Student: The target is endoribonuclease YbeY: MIFIKNSQKKIKIDINKIEQKLQKLLNFLKMKDFDVSLWFTTDTTIRKFNKKYRKKDKATDILSFPYHVHLKPGQKIEIKTEEDNNLGDIIISLKFVKKHSELDGVDFNLYINILLVHGIAHLLGYDHETDSDFKVMQKFEKSLLSEICGKN

The starting nanobody, numbered sequentially along its chain, is: QVQLVESGGGSVQAGGSLRLSCAASGSTSSITKYGWFRQAPGKEREGVAALNIYNGLTYYADSVKGRFTVSLDNAKNTVYLQMNSLKPEDTALYYCAADTSSSLGQSLPEYYDYWGQGTQVTVSA

The predicted pose of the binder on its target:
């Protein structure tokens, strides 16, 4: 199930469309019954989390907190309890994303889609700390992005 | 762990062209994006062009759109800035920048952890 919290008022976003995109990603991954929590928040709030959990005292666009902290890319999640259906939490600052999309001349909805895909990949144990991890994650995210950026 | 060395700067008359090169060395496989920045005397450093090699997004400042092109030779770990139809206001010290995070921002200096020393471009009327 997709759980979305929106605690910011400045940036308009279609929660129903975001929920549909996230569910479409889970369906594509054959993980339709897994839970994902998404929190749209402010620069101030995400800065606090970035400082506390990443030791970086600045705002950012996204933070991800996997429930399955030892999961490796492509590894199947073992369900022993109902809590194991939880993939974890994604936090996005919409003001940060809106500002950067405008500064970079990139469509806001495309930025959001890229971040949703990136958040899911991180919850599933992907990272980019080595050359091979970078290429594996990049390929995975490209396939996910094509599922939700499809038109026609 | 990433070193950047710019080259290709010089003097050119207005309307001319230059191609800047930025050779990356060290932990280059971790690089997710490259940026070109410039700074004229008495002005703040500004973003000129950028390429995110992770997701394929590009950035160009409005003042250079249609005239400048960023590209990458991945085999040589070298990013290029092709500058056409140069104007006197393009005169500046040009910097190459790179980043290894998954951050999406391209246009601001704070998005980049690694910087070259710069190469001078001078465009005469």
């Amino acid at each position: 199930m997709i759980f979305i919290k929106n605690s910011q008022k400045k940036i308009k976003i279609d929660i129903n469309k975001i929920e549909q995109k996230l569910q479409k990603l889970l369906n594509f991954l054959k993980m339709k019954d897994f839970d994902v929590s998404l929190w749209f928040t402010t620069d101030t709030t995400i800065r606090k989390f970035n400082k506390k959990y990443r030791k970086k005292d600045k705002a950012t666009d996204i933070l991800s907190f996997p429930y399955h902290v030892h999961l490796k890319p492509g590894q199947k999640i073992e369900i022993k309890t109902e809590e194991d259906n939880n993939l974890g939490d994604i936090i996005i600052s919409l003001k940060f994303v809106k500002k950067h999309s405008e500064l970079d001349g990139v469509d806001f909805n495309l930025y959001i889609n890229i971040l949703l895909v990136h958040g899911i990949a991180h919850l599933l144990g992907y990272d980019h700390e080595t050359d091979s991890d970078f290429k594996v994650m990049q390929k995975f995210e490209k396939s996910l992005l094509s599922e939700i950026c499809g038109k026609n | 762990q990433v070193q950047l060395v710019e080259s290709g700067g010089g003097s050119v008359q207005a309307g001319g062209s230059l191609r800047l090169s930025c050779a990356a060395s060290g932990s280059t496989s971790s690089i997710t994006k490259y940026g070109w920045f410039r700074q004229a005397p008495g002005k703040e450093r500004e973003g000129v062009a950028a390429l995110n090699i992770y997701n394929g997004l590009t950035y160009y400042a409005d003042s250079v759109k249609g005239r400048f092109t960023v590209s990458l030779d991945n085999a040589k770990n070298t990013v290029y800035l092709q500058m056409n139809s140069l104007k006197p206001e393009d005169t500046a010290l040009y910097y190459c920048a790179a980043d290894t995070s998954s951050s999406l921002g391209q246009s601001l200096p704070e998005y980049y952890d690694y910087w070259g020393q710069g190469t001078q471009v001078t465009v005469s009327a």

Tutor: All structures and binding outcomes here are a model's predictions, not measurements.

Student: What does S101T in the binder's CDR3 do?

Tutor: It makes binding far less likely, by the model. S101 has no steady target contact, yet with threonine the binder cannot be placed confidently. The contacts don't explain this; perhaps the branched side chain disturbs the loop. The starting design remains the baseline.

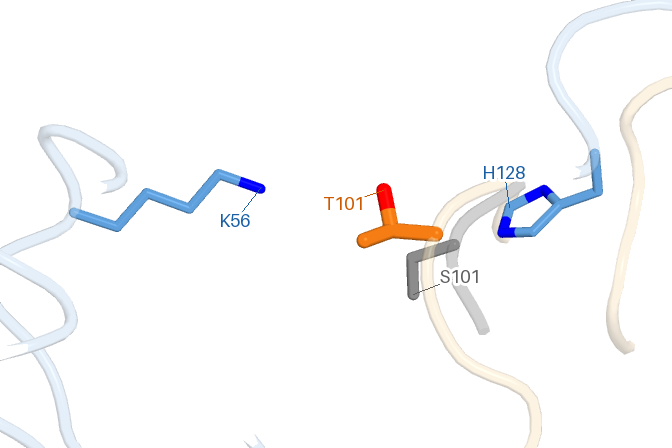
S101T is overlaid on the earlier pose near target K56 and H128, with the old side chain gray, the new one orange and target residues blue. Dashes in these pictures mark polar contacts in a single prediction; some don't hold up in repeat predictions, and the text doesn't count them.

Student: What about Y54R with N55A, in CDR2?

Tutor: This mutant is predicted to be far more likely to bind, and becomes the baseline. Y54 lies against target helix residues F134, M137, Q138 and E141, hydrogen-bonding to the last two. R54 keeps F134 and M137, reaches target H118 and forms a salt bridge with E141. Position 55 only grazes the target before and after, and binder S102 loses its hydrogen bond to H118. Arginine's long stem and charged tip plausibly suit this greasy patch beside an acid, but neither substitution can be credited alone.

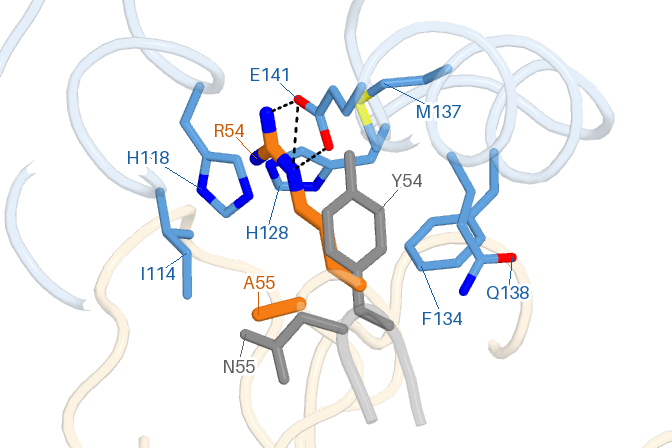
Y54R and N55A are shown with target I114, H118, F134, M137 and E141.

Student: And S102Y with Q106V, in CDR3?

Tutor: The model finds binding far less likely, so both are dropped. S102 only brushes the target, whereas tyrosine presses against its H118, H122 and H128. V106 keeps glutamine's backbone hydrogen bond to target D104. New backbone bonds appear elsewhere, but binder L57 loses target I114. Tyrosine may shift the fit, though valine could also be responsible.

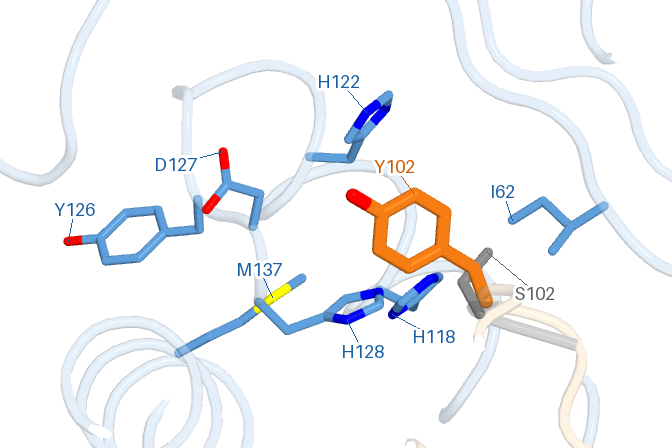
S102Y is shown among target I62, H118, H122 and H128.

Student: How does the binder's Y111F fare?

Tutor: It is about as likely to bind, by the model, and the baseline stands. This CDR3 tyrosine rests on target H100 and hydrogen-bonds to it. Phenylalanine loses that bond but touches both H100 and target F96, which may compensate.

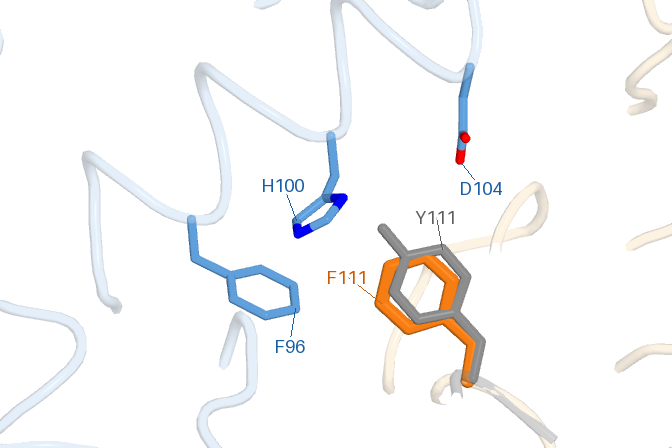
Binder Y111F is shown with target F96, H100 and D104.

Student: What happens with Y59V in CDR2?

Tutor: Binding becomes less likely in the prediction, so tyrosine stays. Both side chains lean on target D104, and the contacts give no clear cause. The smaller valine may cover that surface less well.

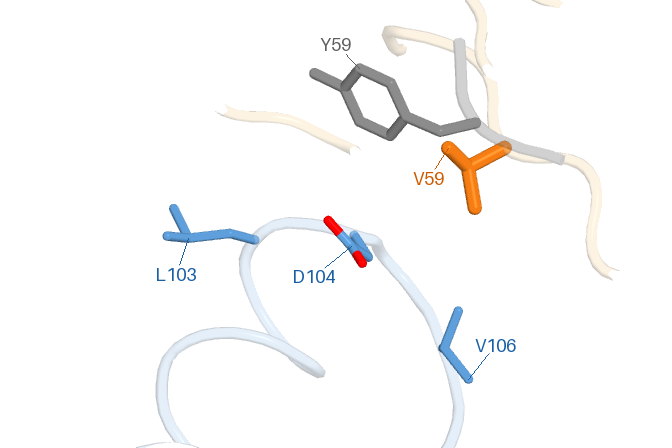
Y59V appears beside target L103, D104 and V106.

Student: And S29F in CDR1?

Tutor: The predicted chance of binding hardly moves, and serine is kept. S29 sits against target D131 and hydrogen-bonds to its backbone. Phenylalanine trades that bond for broader contact along target E129, T130 and D131, apparently an even exchange.

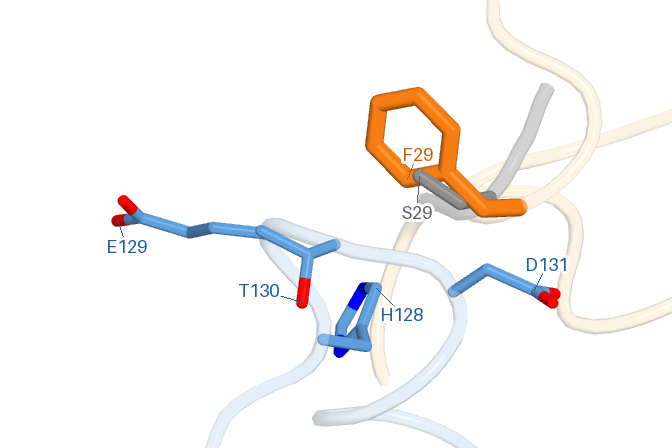
S29F is shown with target E129, T130 and D131.

Student: What about its neighbor, S30R?

Tutor: The model rates it about as likely to bind, so it is not carried forward. S30 skims target H128 and E129. Arginine lies against both, adding a backbone hydrogen bond to H128 and a salt bridge with E129. The cost of ordering a long side chain and shedding water may cancel those gains.

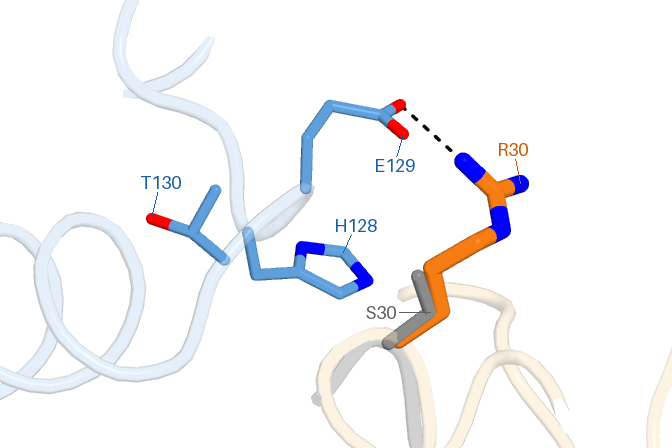
S30R appears beside target H128, E129 and T130.

Student: What does L104P do in CDR3?

Tutor: It leaves the binder far less likely to bind, by the model, and is discarded. L104 nestles against target helix residues Y111, I114 and L115, while its backbone hydrogen-bonds to target D61. With proline, no reliable arrangement emerges. Proline lacks leucine's reach and backbone NH, and restricts the loop, any of which could matter.

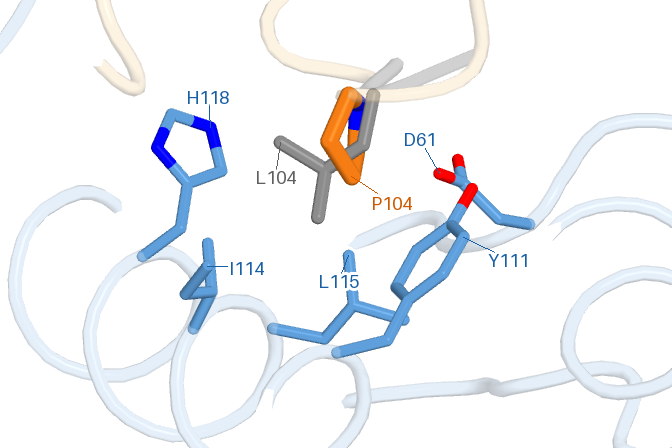
L104P is shown with target D61, Y111, I114 and L115.

Student: And G105R, next to it?

Tutor: Predicted binding is far less likely, so glycine stays. G105 lightly touches target D61, D104 and Y111, while the arginine mutant has no dependable placement. There may be too little room, or the loop may need glycine's flexibility.

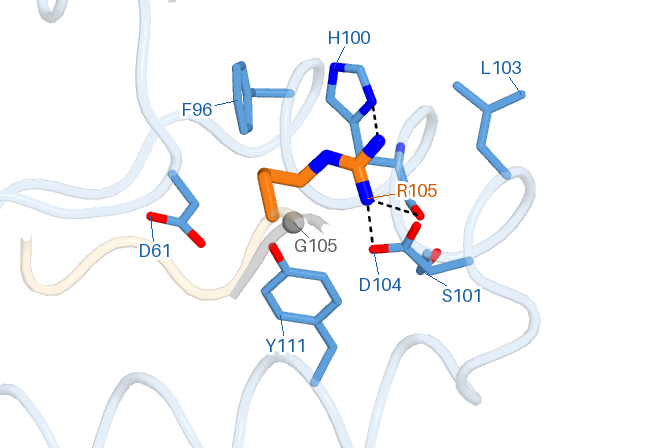
G105R is shown among target D61, H100, D104 and Y111.

Student: How about L104F?

Tutor: This mutant is also far less likely to bind, by the model, and leucine remains. Its fit against target Y111, I114 and L115 gives way to an uncertain complex with phenylalanine. Taken with proline, this suggests that the site needs a particular size and shape as well as hydrophobicity.

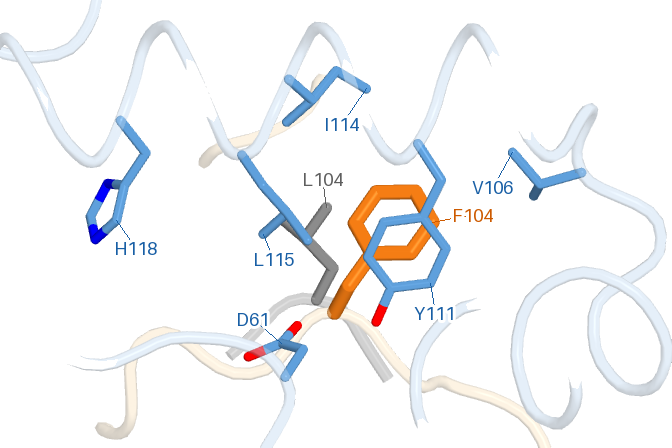
L104F appears with target Y111, I114, L115 and H118.

Student: What comes of T32D in CDR1?

Tutor: The model makes it more likely to bind, and it becomes the baseline. Threonine simply rests against target H128; aspartate keeps that contact and adds a hydrogen bond. Backbone bonds also form from binder S30 to H128 and from binder G105 to target Y111. A carboxylate is a good partner for histidine and may help settle CDR1 on this loop.

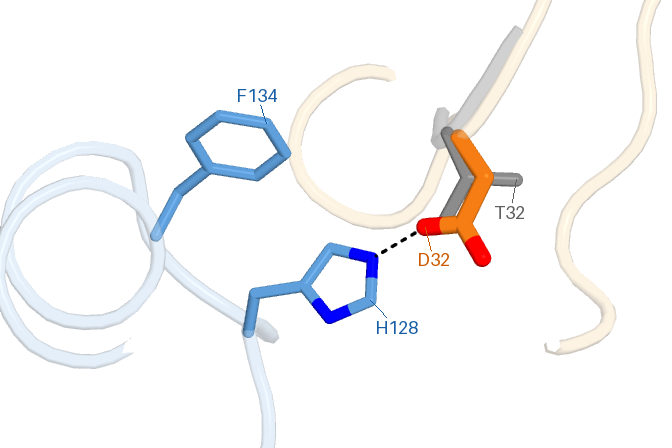
T32D is shown with target H128 and F134.

Student: And A55G in CDR2 together with D113N in CDR3?

Tutor: Together they make binding far less likely in the model, and neither is kept. A55 just grazes target I114 and H118, while D113 forms salt bridges with target K56 and K58. The mutant cannot be positioned with confidence. Losing the charge is a plausible cause, but glycine could also loosen CDR2.

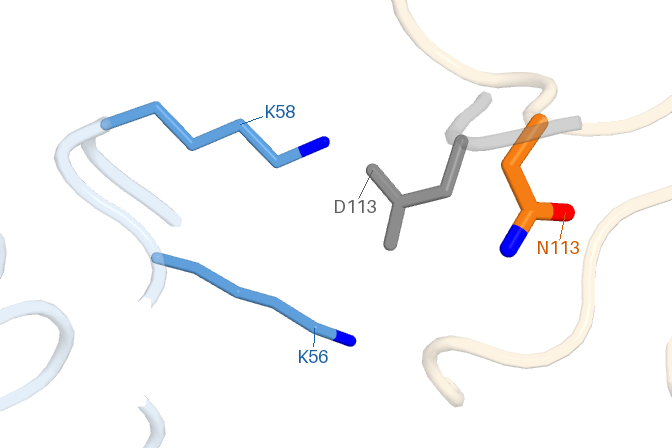
D113N is shown with target K56 and K58.

Student: What about Y111D in the binder?

Tutor: It is more likely to bind, by the model, and joins the baseline. Aspartate keeps a hydrogen bond to target H100 without the ring's packing. Elsewhere, binder R54 gains a hydrogen bond to target H118, and binder T100 a backbone bond to target H128. Since phenylalanine changes little, the H100 bond alone is an unlikely explanation; a small, acidic residue may let the binder seat better.

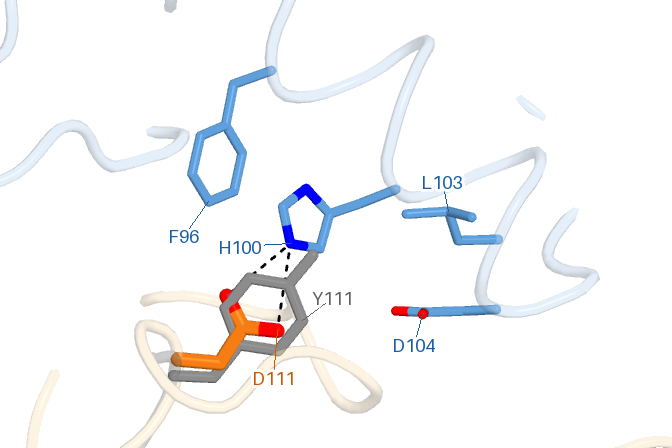
Binder Y111D appears with target F96, H100, L103 and D104.

Student: How do R54L and S102G do together?

Tutor: The modelled likelihood of binding is about the same, so the baseline holds. Leucine gives up arginine's contacts with target H118, M137 and E141, and lies against target F134 and Q138. Position 102 makes only glancing contact either way. The salt bridge thus seems dispensable, unless glycine offsets its loss.

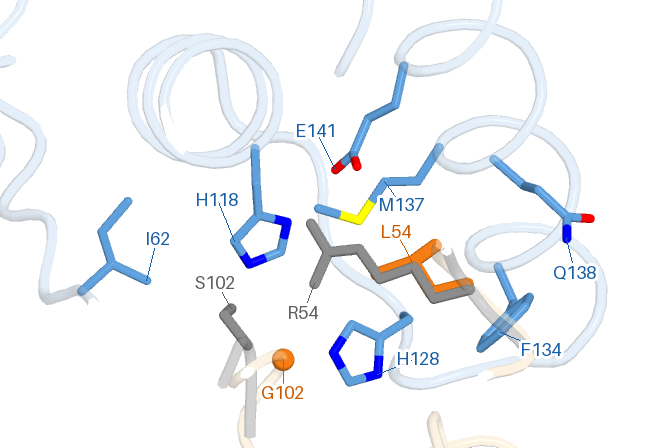
R54L and S102G are shown with target H118, H128, F134, Q138 and E141.

Student: And D113E?

Tutor: Binding is predicted to be about equally likely, and aspartate stays. Glutamate keeps the salt bridge with target K56 but loses the one with K58. Negative charge may matter more here than exact length.

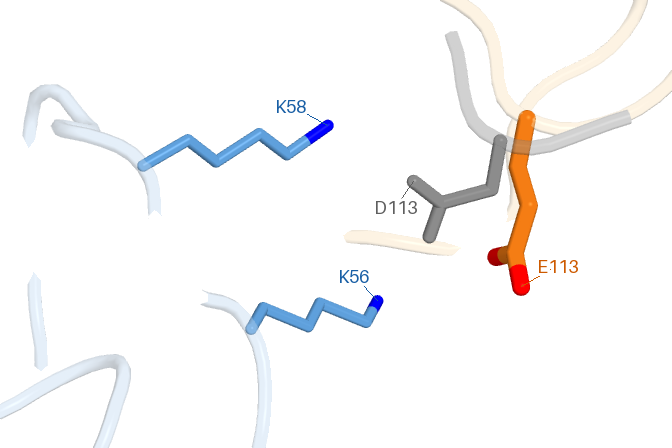
D113E appears beside target K56 and K58.

Student: What does S30L do?

Tutor: By the model, the chance of binding is essentially unchanged, so it is not adopted. Leucine retains the backbone bond to target H128, loses serine's side-chain bond and leans on target E129, while binder S29 stops packing against target D131. As with arginine, position 30 looks tolerant.

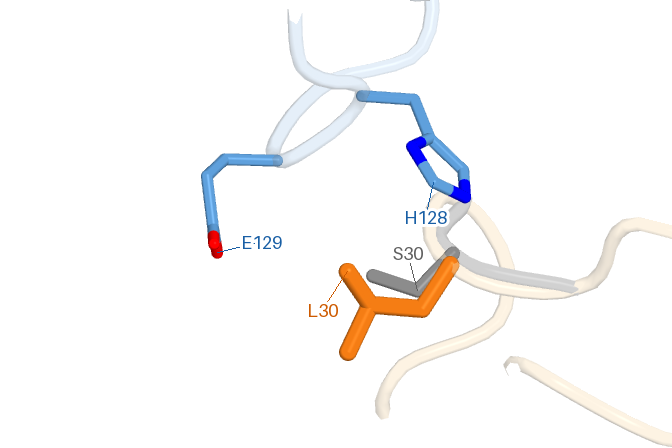
S30L is shown with target H128 and E129.

Student: And Y112R in CDR3?

Tutor: That mutant is far less likely to bind in the prediction, and tyrosine stays. Either residue only brushes target K58. Binder D99 and T100 gain bonds to target K58 and K56 respectively, but binder S29 loses its hold on target D131. A positive charge near those lysines may shift the binder, though the direct contacts don't settle the cause.

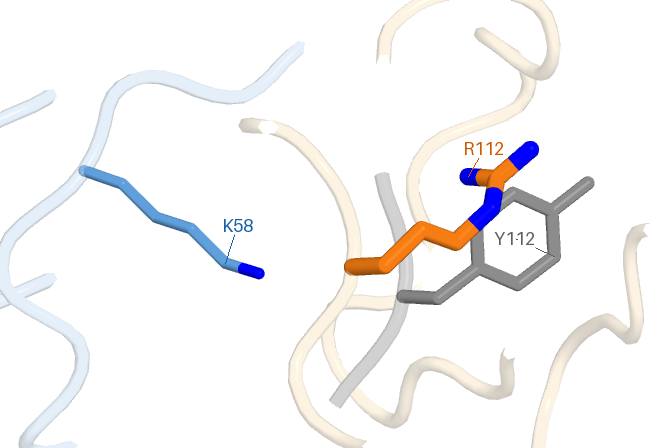
Y112R appears beside target K58.

Student: Which design is best overall?

Tutor: The one carrying T32D, Y54R, N55A and Y111D. It has a confidently predicted interface and is far more likely to bind than the start, by the model: QVQLVESGGGSVQAGGSLRLSCAASGSTSSIDKYGWFRQAPGKEREGVAALNIRAGLTYYADSVKGRFTVSLDNAKNTVYLQMNSLKPEDTALYYCAADTSSSLGQSLPEDYDYWGQGTQVTVSA

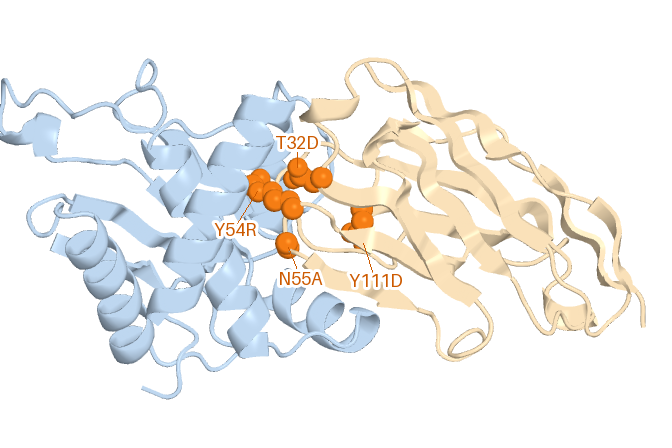
The final complex shows the target in pale blue and the binder in pale orange, with side chains that differ from the start as orange spheres.

Student: So what does this target want from a binder?

Tutor: The predictions favor leucine at binder position 104 against target Y111, I114 and L115, followed by glycine at 105, in a loop whose backbone bonds to target D61 and D104. They favor aspartates at binder 32 and 111, facing target H128 and H100, and an acid at 113 near target K56 and K58. In CDR2, they favor arginine at 54 paired with alanine at 55, covering the patch around target F134, although leucine at 54 does about as well alongside S102G. Tyrosine is preferred to valine at 59, while binder 29 and 30 accept larger residues without benefit.

The changes to avoid in the binder are threonine at 101, proline or phenylalanine at 104, and arginine at 105 or 112. The predictions also disfavor S102Y with Q106V and A55G with D113N, though neither pair reveals which substitution is responsible.